# A nanobody against an acidic patch of a heavy-metal-associated domain

How does a binder grip a surface made largely of carboxylates and very small residues? Acidic groups are costly to strip of water, while glycine and alanine offer little beyond backbone. This site on a heavy-metal-associated domain-containing protein from Acidocella sp. poses that problem. Every structure and effect on binding described here is computed, not measured.

Target: MTGIQKAEGQWHEFAVPEMHCGGCVRAIEAAVKAVEPDALVVAELEARRVKVKGTLAAGVYQEAIEGAGFDARLV

Starting nanobody: EVQLVESGGGLVQAGESLRLSCAASGSIIARGYPGWYRQPPGKQREGVAAINRYGRERYAESVKGRFAISKANAKNTVYLQMNSLRPEDTAVYYCKVARGGVDYWGQGTQVTVSS

Predicted starting complex, target first:
Amino acid sequence: MTGIQKAEGQWHEFAVPEMHCGGCVRAIEAAVKAVEPDALVVAELEARRVKVKGTLAAGVYQEAIEGAGFDARLV
Amino acid sequence: EVQLVESGGGLVQAGESLRLSCAASGSIIARGYPGWYRQPPGKQREGVAAINRYGRERYAESVKGRFAISKANAKNTVYLQMNSLRPEDTAVYYCKVARGGVDYWGQGTQVTVSS
């Protein structure tokens, strides 16, 4: 896959222990993209991790994941 | 199934206070992300306040310092204390709980603030 979109900003990683399925992944991705459409979101379902590359403070992405109904802790 | 029931709305004069309650029928408050939203007349619904499972509170700028969100996990209830009410706070107030990618909404309670 060559389609990693170039996004500005920094990587932030979150532990999301309640992320158990593809539906969870899609909800989290949608929530992050709602605050920053050009952000890169990588969800690792087996590891219960979400990585976000974007231009906003890490707390903004944490709030987005929480707003989708998942506990999120900055790693 | 989860049901949320708001109460505590009413008609008050500017400067007065109201306390809203949202009771959940399921055990969802402790592990969910409860919050309050409002829909002013003729406007879109907007976020007011939310509280995470560890007690971290968030507020819309227009209500900071006047409104306080809290919850009682054992009572499966979330609250909104609204102080120094202004006519622009007039709206239908909705409780929402986000859990596992699903949003649960109450029916709304009317708050009307007269000058």

Numbering is sequential along each chain, not by an antibody scheme. The target site comprises helical A27, E63 and E66 to A68, with loop residues E18, G69, F70 and D71. Each variant is built on the best design so far and compared with it.

## CDR3 and CDR1 at the end of the helix

G101→T, in CDR3, ranks far lower than the starting design. The glycine makes a backbone hydrogen bond to target A68, and the variant cannot be placed reliably. A branched side chain probably fits poorly so close to the helix.

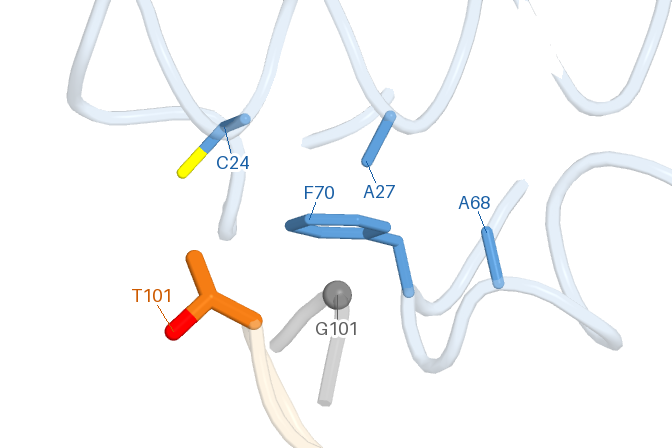
G101→T overlaid on the earlier pose near target A68 and F70, with the old residue gray, the new one orange and the target blue. Each close-up shows one of several predicted models, with close polar atoms joined by dashes; a bond that most other predictions lack is treated as absent in the text.

With Y33→D, R58→Y and A98→Y, predicted affinity falls sharply. Binder Y33 had rested on target E66 and G67, R58 had paired with target E63, and A98 had grazed the helix end. No dependable pose remains. An aspartate beside target E66 could be repelled, though the substitutions cannot be separated.

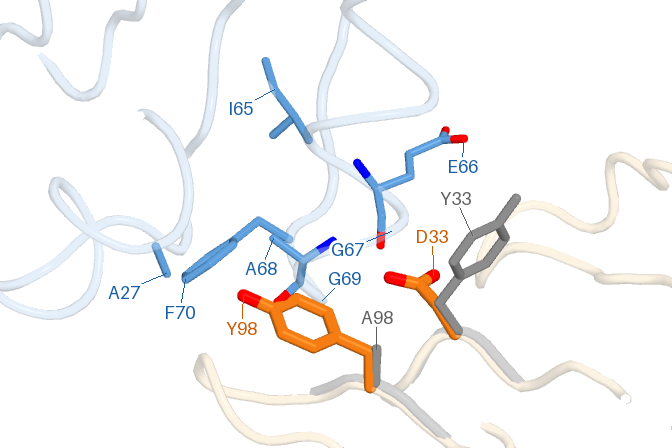
A98→Y and Y33→D overlaid on the earlier pose, along target E66 to F70.

Y33→F, Y54→K and G100→L together rank far higher, and become the best design so far. F33 lies against target E66 and G69 to D71. L100 keeps the backbone hydrogen bond to target G69 and adds packing against target E18 and F70. That extra burial may outweigh the loss of Y54's hydrogen bond to target D71 and binder R31's salt bridge to target E18.

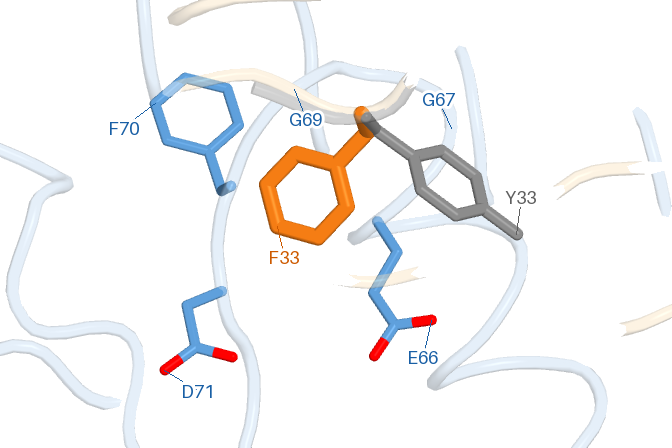
Y33→F beside target E66, G67, G69, F70 and D71.

The calculation strongly disfavors F33→Y, N52→V and R99→Y. The nanobody shifts to another pose, with V52 on the patch F33 had covered and Y33 against target G69. N52's hydrogen bond to target E66 and R99's salt bridge to target E18 disappear, plausibly leaving those acids less well compensated.

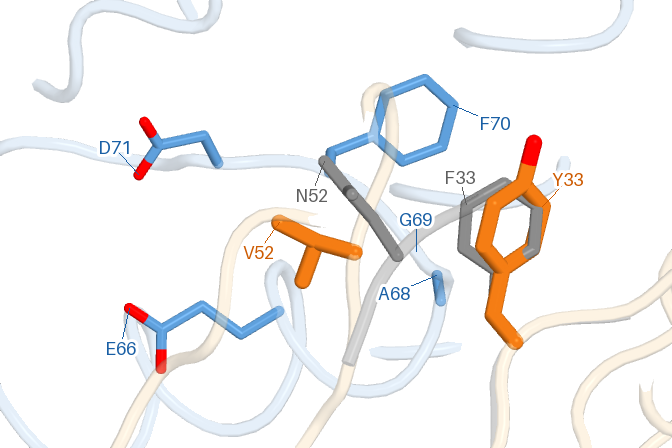
F33→Y and N52→V near target E66 and G69 to D71, with the old binder overlaid on the new pose.

## The charged contacts

F33→V, N52→S and R53→E make a variant much less likely to bind, by the model. It has no trustworthy pose. The ring that lay across the target loop is gone, and the arginine paired with target E18 becomes an acid that would probably repel it.

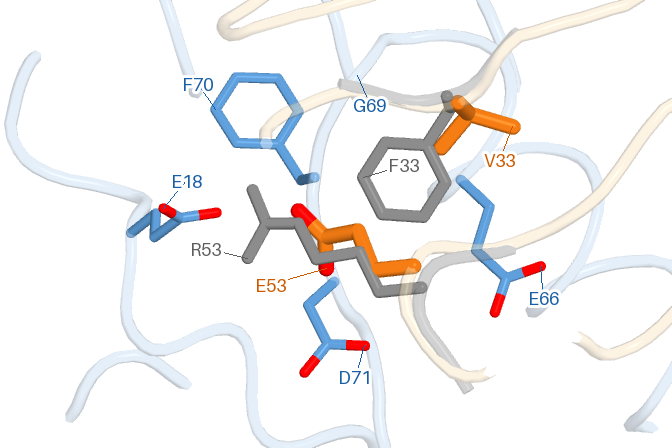
F33→V and R53→E overlaid on the earlier pose near target E18, E66 and D71.

R58→K leaves predicted affinity about the same, so arginine stays. This CDR2 residue forms salt bridges with target E63 and E66, whereas lysine only brushes E63. Those bridges seem to add little here, perhaps because water competes for the charges.

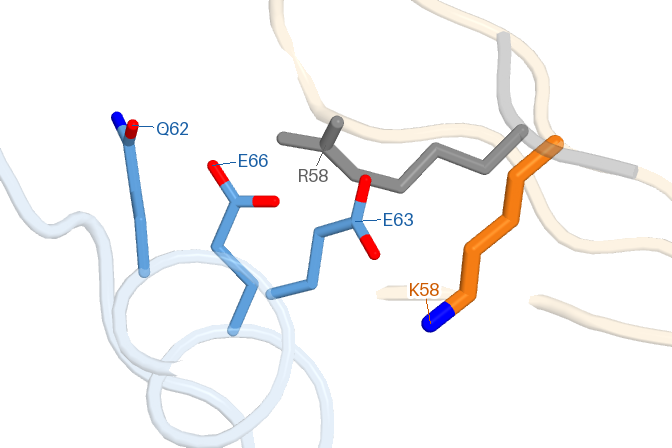
R58→K beside target Q62, E63 and E66.

R53→L, R99→K and G101→A are expected to reduce affinity greatly. K99 still pairs with target E18, and A101 keeps the backbone bond to target A68 while touching target F70. L53 rests on target D71 but cannot replace the salt bridge to target E18, which makes it the most visible suspect.

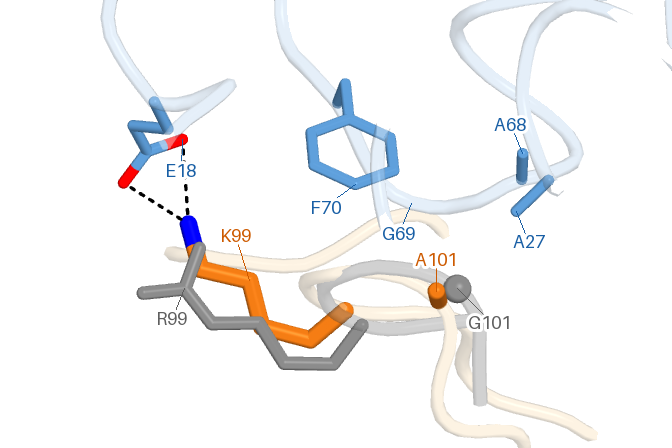
G101→A and R99→K near target E18, A68 and F70.

## The rim of the interface

V102→I, in CDR3, ranks about level and is not kept. Either side chain merely skims target A68, so the added carbon has little to meet.

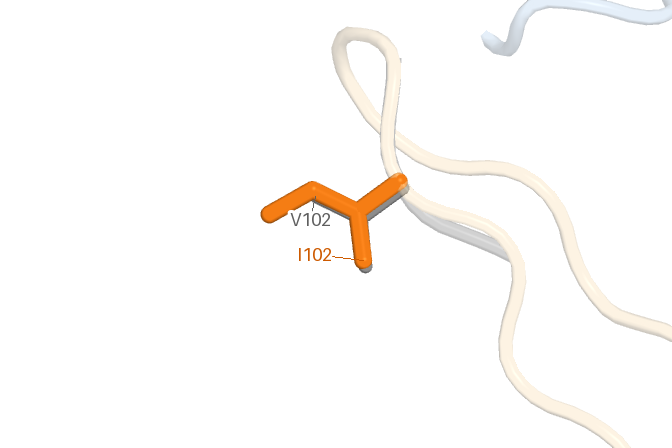
V102→I, with no target residue near enough to draw.

For E57→A, in CDR2, the calculation shows no real preference, and glutamate remains. Neither residue makes a lasting contact with the target.

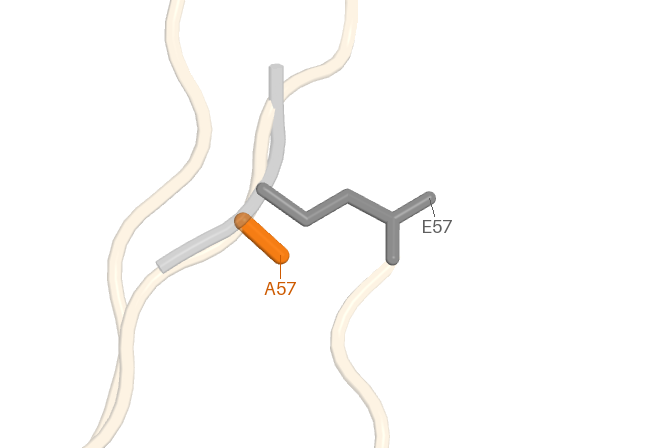
E57→A, with no target residue within drawing range.

## CDR2 and its neighbors across the target loops

Predicted affinity rises with F33→Y, K54→Y and E57→A, and all are carried forward. Y33 returns to target E66 and G67, while Y54 regains its packing and hydrogen bond with target D71, where lysine had no stable contact. That recovery is a plausible cause, though it is not isolated. The best design so far now differs from the start only by L100 and A57, which points to the leucine as a source of the earlier gain.

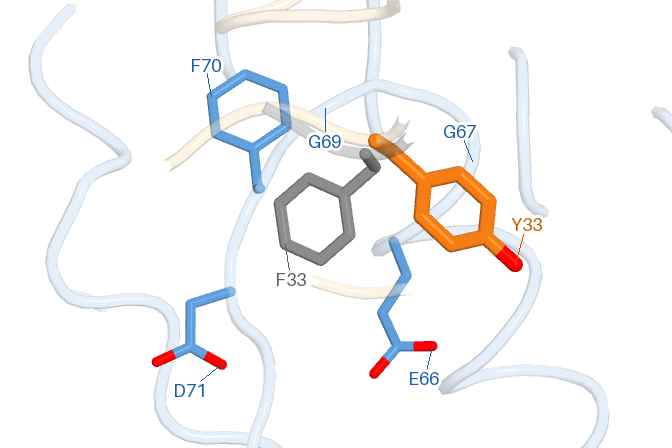
F33→Y beside target E66, G67 and G69 to D71.

The variant with R53→K, Y54→N and R58→K ranks far lower. K53 pairs with target D71 instead of target E18, N54 loses hold of target D71, and K58 hardly reaches target E63. Since R58→K alone was neutral earlier, positions 53 and 54 are the likelier causes. Net charge is unchanged, suggesting that reach and shape matter too.

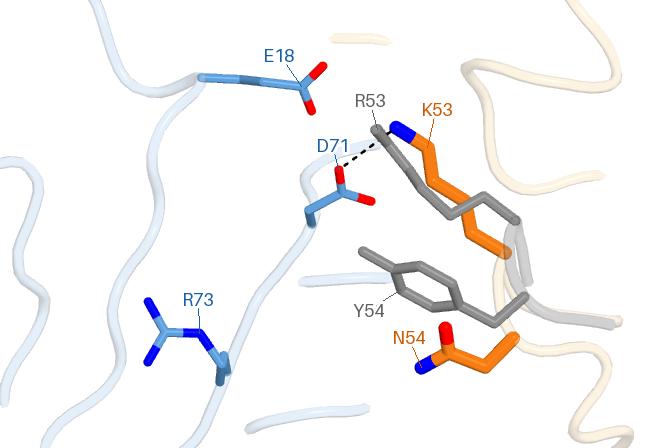
R53→K and Y54→N near target E18, D71 and R73.

R58→K, R99→W and G101→M are heavily disfavored by the calculation. No convincing pose emerges. Tryptophan cannot reproduce R99's salt bridge to target E18, and methionine may crowd the spot where G101 bonds to the backbone of target A68.

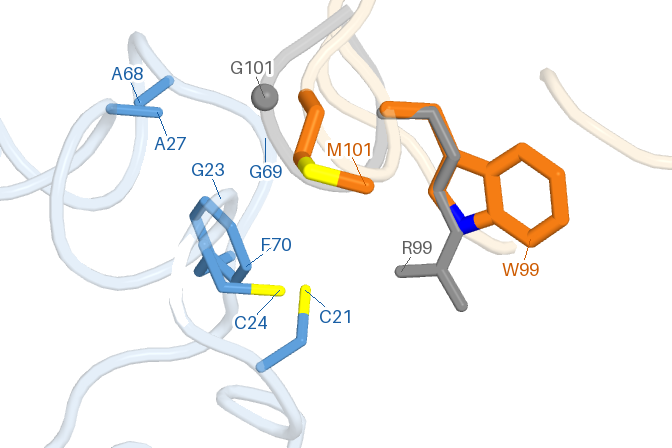
G101→M and R99→W overlaid on the earlier pose near target C21, C24, A68 and F70.

With R31→D, R99→Q and L100→V, the model finds binding much less likely and cannot settle on a placement. All of the old residues lay near target E18: R31 marginally, R99 in a salt bridge and L100 through packing. The variant removes positive charge there, adds an acid and shortens the side chain covering target F70, any of which could contribute.

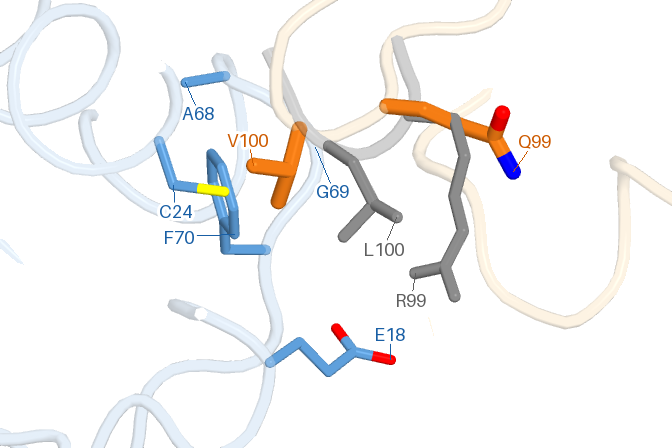
L100→V and R99→Q overlaid on the earlier pose near target E18, G69 and F70.

Y33→L, N52→I and A98→N bring a steep fall in predicted affinity. The pose is uncertain, so only the old contacts offer clues. The ring against target E66 and G67 is removed, isoleucine cannot make N52's hydrogen bond to target E66, and a larger polar group replaces the methyl against target A68.

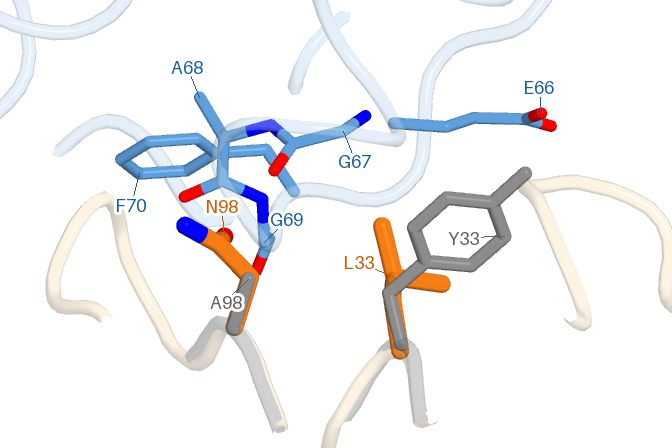
Y33→L and A98→N overlaid on the earlier pose, along target E66 to F70.

R53→A, on its own, is expected to reduce affinity greatly. Arginine bridges to target E18 while lying against target D71, whereas alanine loses the bridge and scarcely meets D71. This isolates the importance of R53 and supports the suspicion raised by the leucine and lysine variants.

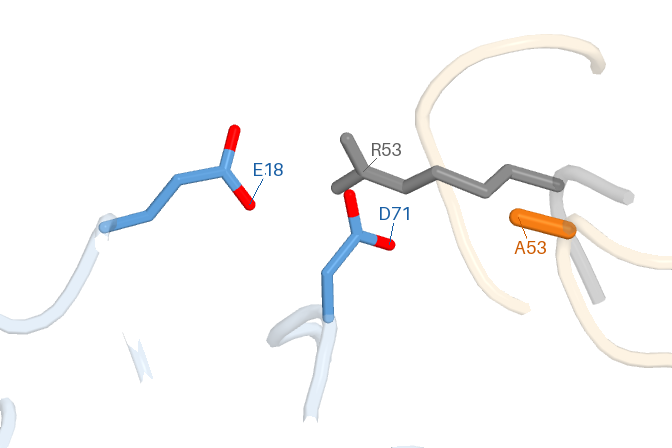
R53→A beside target E18 and D71.

## In and around the contact loops

P34→A, in CDR1, ranks higher and becomes the best design so far. Neither residue has a steady contact with the target, but binder R99 gains a hydrogen bond to the backbone of target G69. Removing proline's constraint may let the loops settle differently, although the contacts do not show how.

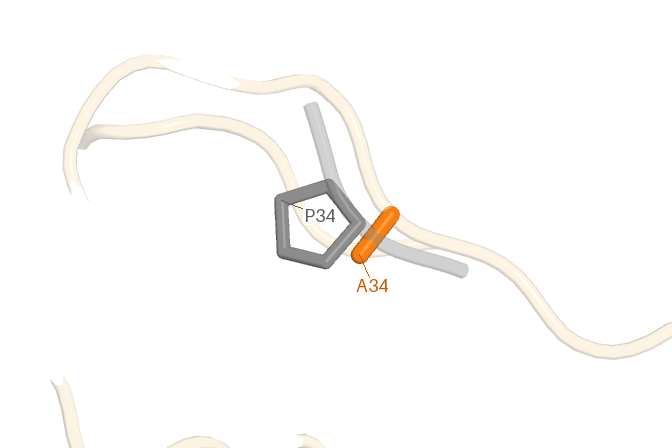
P34→A, with no target residue close enough to show.

The calculation strongly disfavors R53→Y, R99→K and G101→Y, and yields no reliable pose. Tyrosine at 53 cannot form the salt bridge to target E18, lysine may not span target E18 and G69 as R99 does, and a ring at 101 probably crowds target A68.

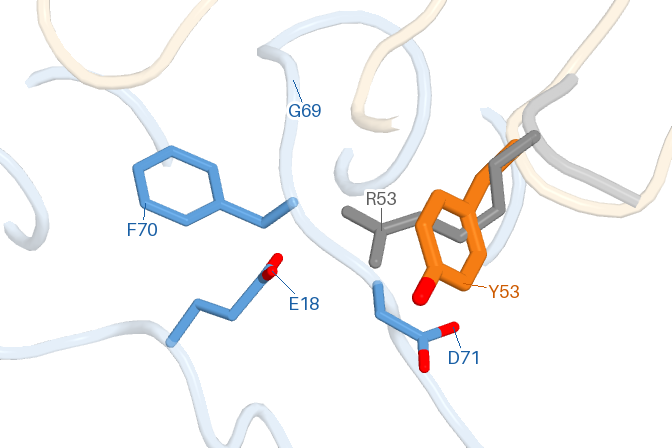
R53→Y overlaid on the earlier pose near target E18 and G69 to D71.

A34→P, N52→S and V102→I rank far lower. Position 34 stays off the target, 52 only grazes target E66, and 102 only grazes target A68. Binder R53 even gains a salt bridge to target D71, so the contacts do not explain the drop. Restoring proline reverses a favored substitution, but serine may contribute as well.

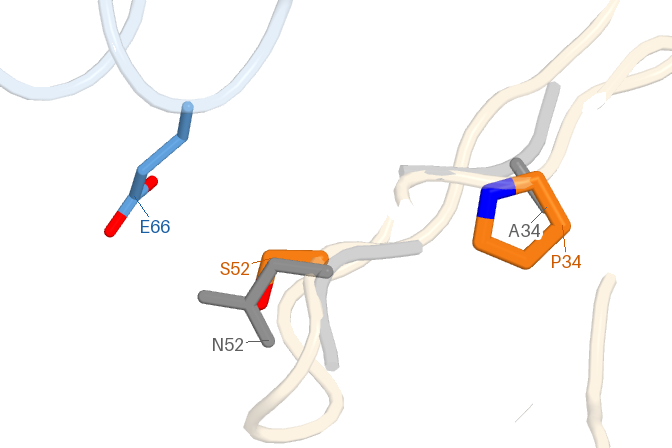
N52→S and A34→P, with target E66.

## The whole interface

The overall best design carries P34→A, E57→A and G100→L. It ranks far higher than the start, and its interface is predicted with confidence.

Final nanobody: EVQLVESGGGLVQAGESLRLSCAASGSIIARGYAGWYRQPPGKQREGVAAINRYGRARYAESVKGRFAISKANAKNTVYLQMNSLRPEDTAVYYCKVARLGVDYWGQGTQVTVSS

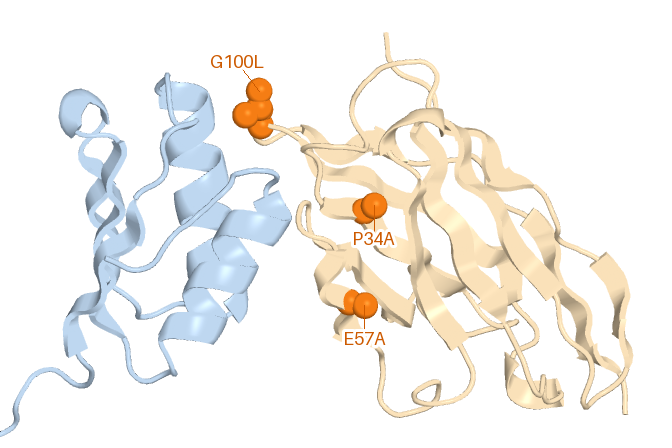
The final complex, with the target pale blue, the binder pale orange and the side chains changed by P34→A, E57→A and G100→L as orange spheres.

The predictions favor a binder that meets target E18 with arginines at 53 and 99, the evidence being most direct for R53. They also favor a CDR3 that bonds to the backbone of target A68 and G69, with leucine at 100 covering target F70, alanine at 98 and glycine at 101. An aromatic ring at 33 suits the helix end, and tyrosine at 54 suits target D71. Away from the contacts, alanine is preferred to proline at 34.

Binder positions 57, 58 and 102 tolerate the single substitutions tried. The predictions argue against replacing R53, even with lysine, and against branching or bulk at 101. Replacing N52 or R99 and adding acids that face the target's carboxylates also look unfavorable, though that evidence comes only from combined substitutions.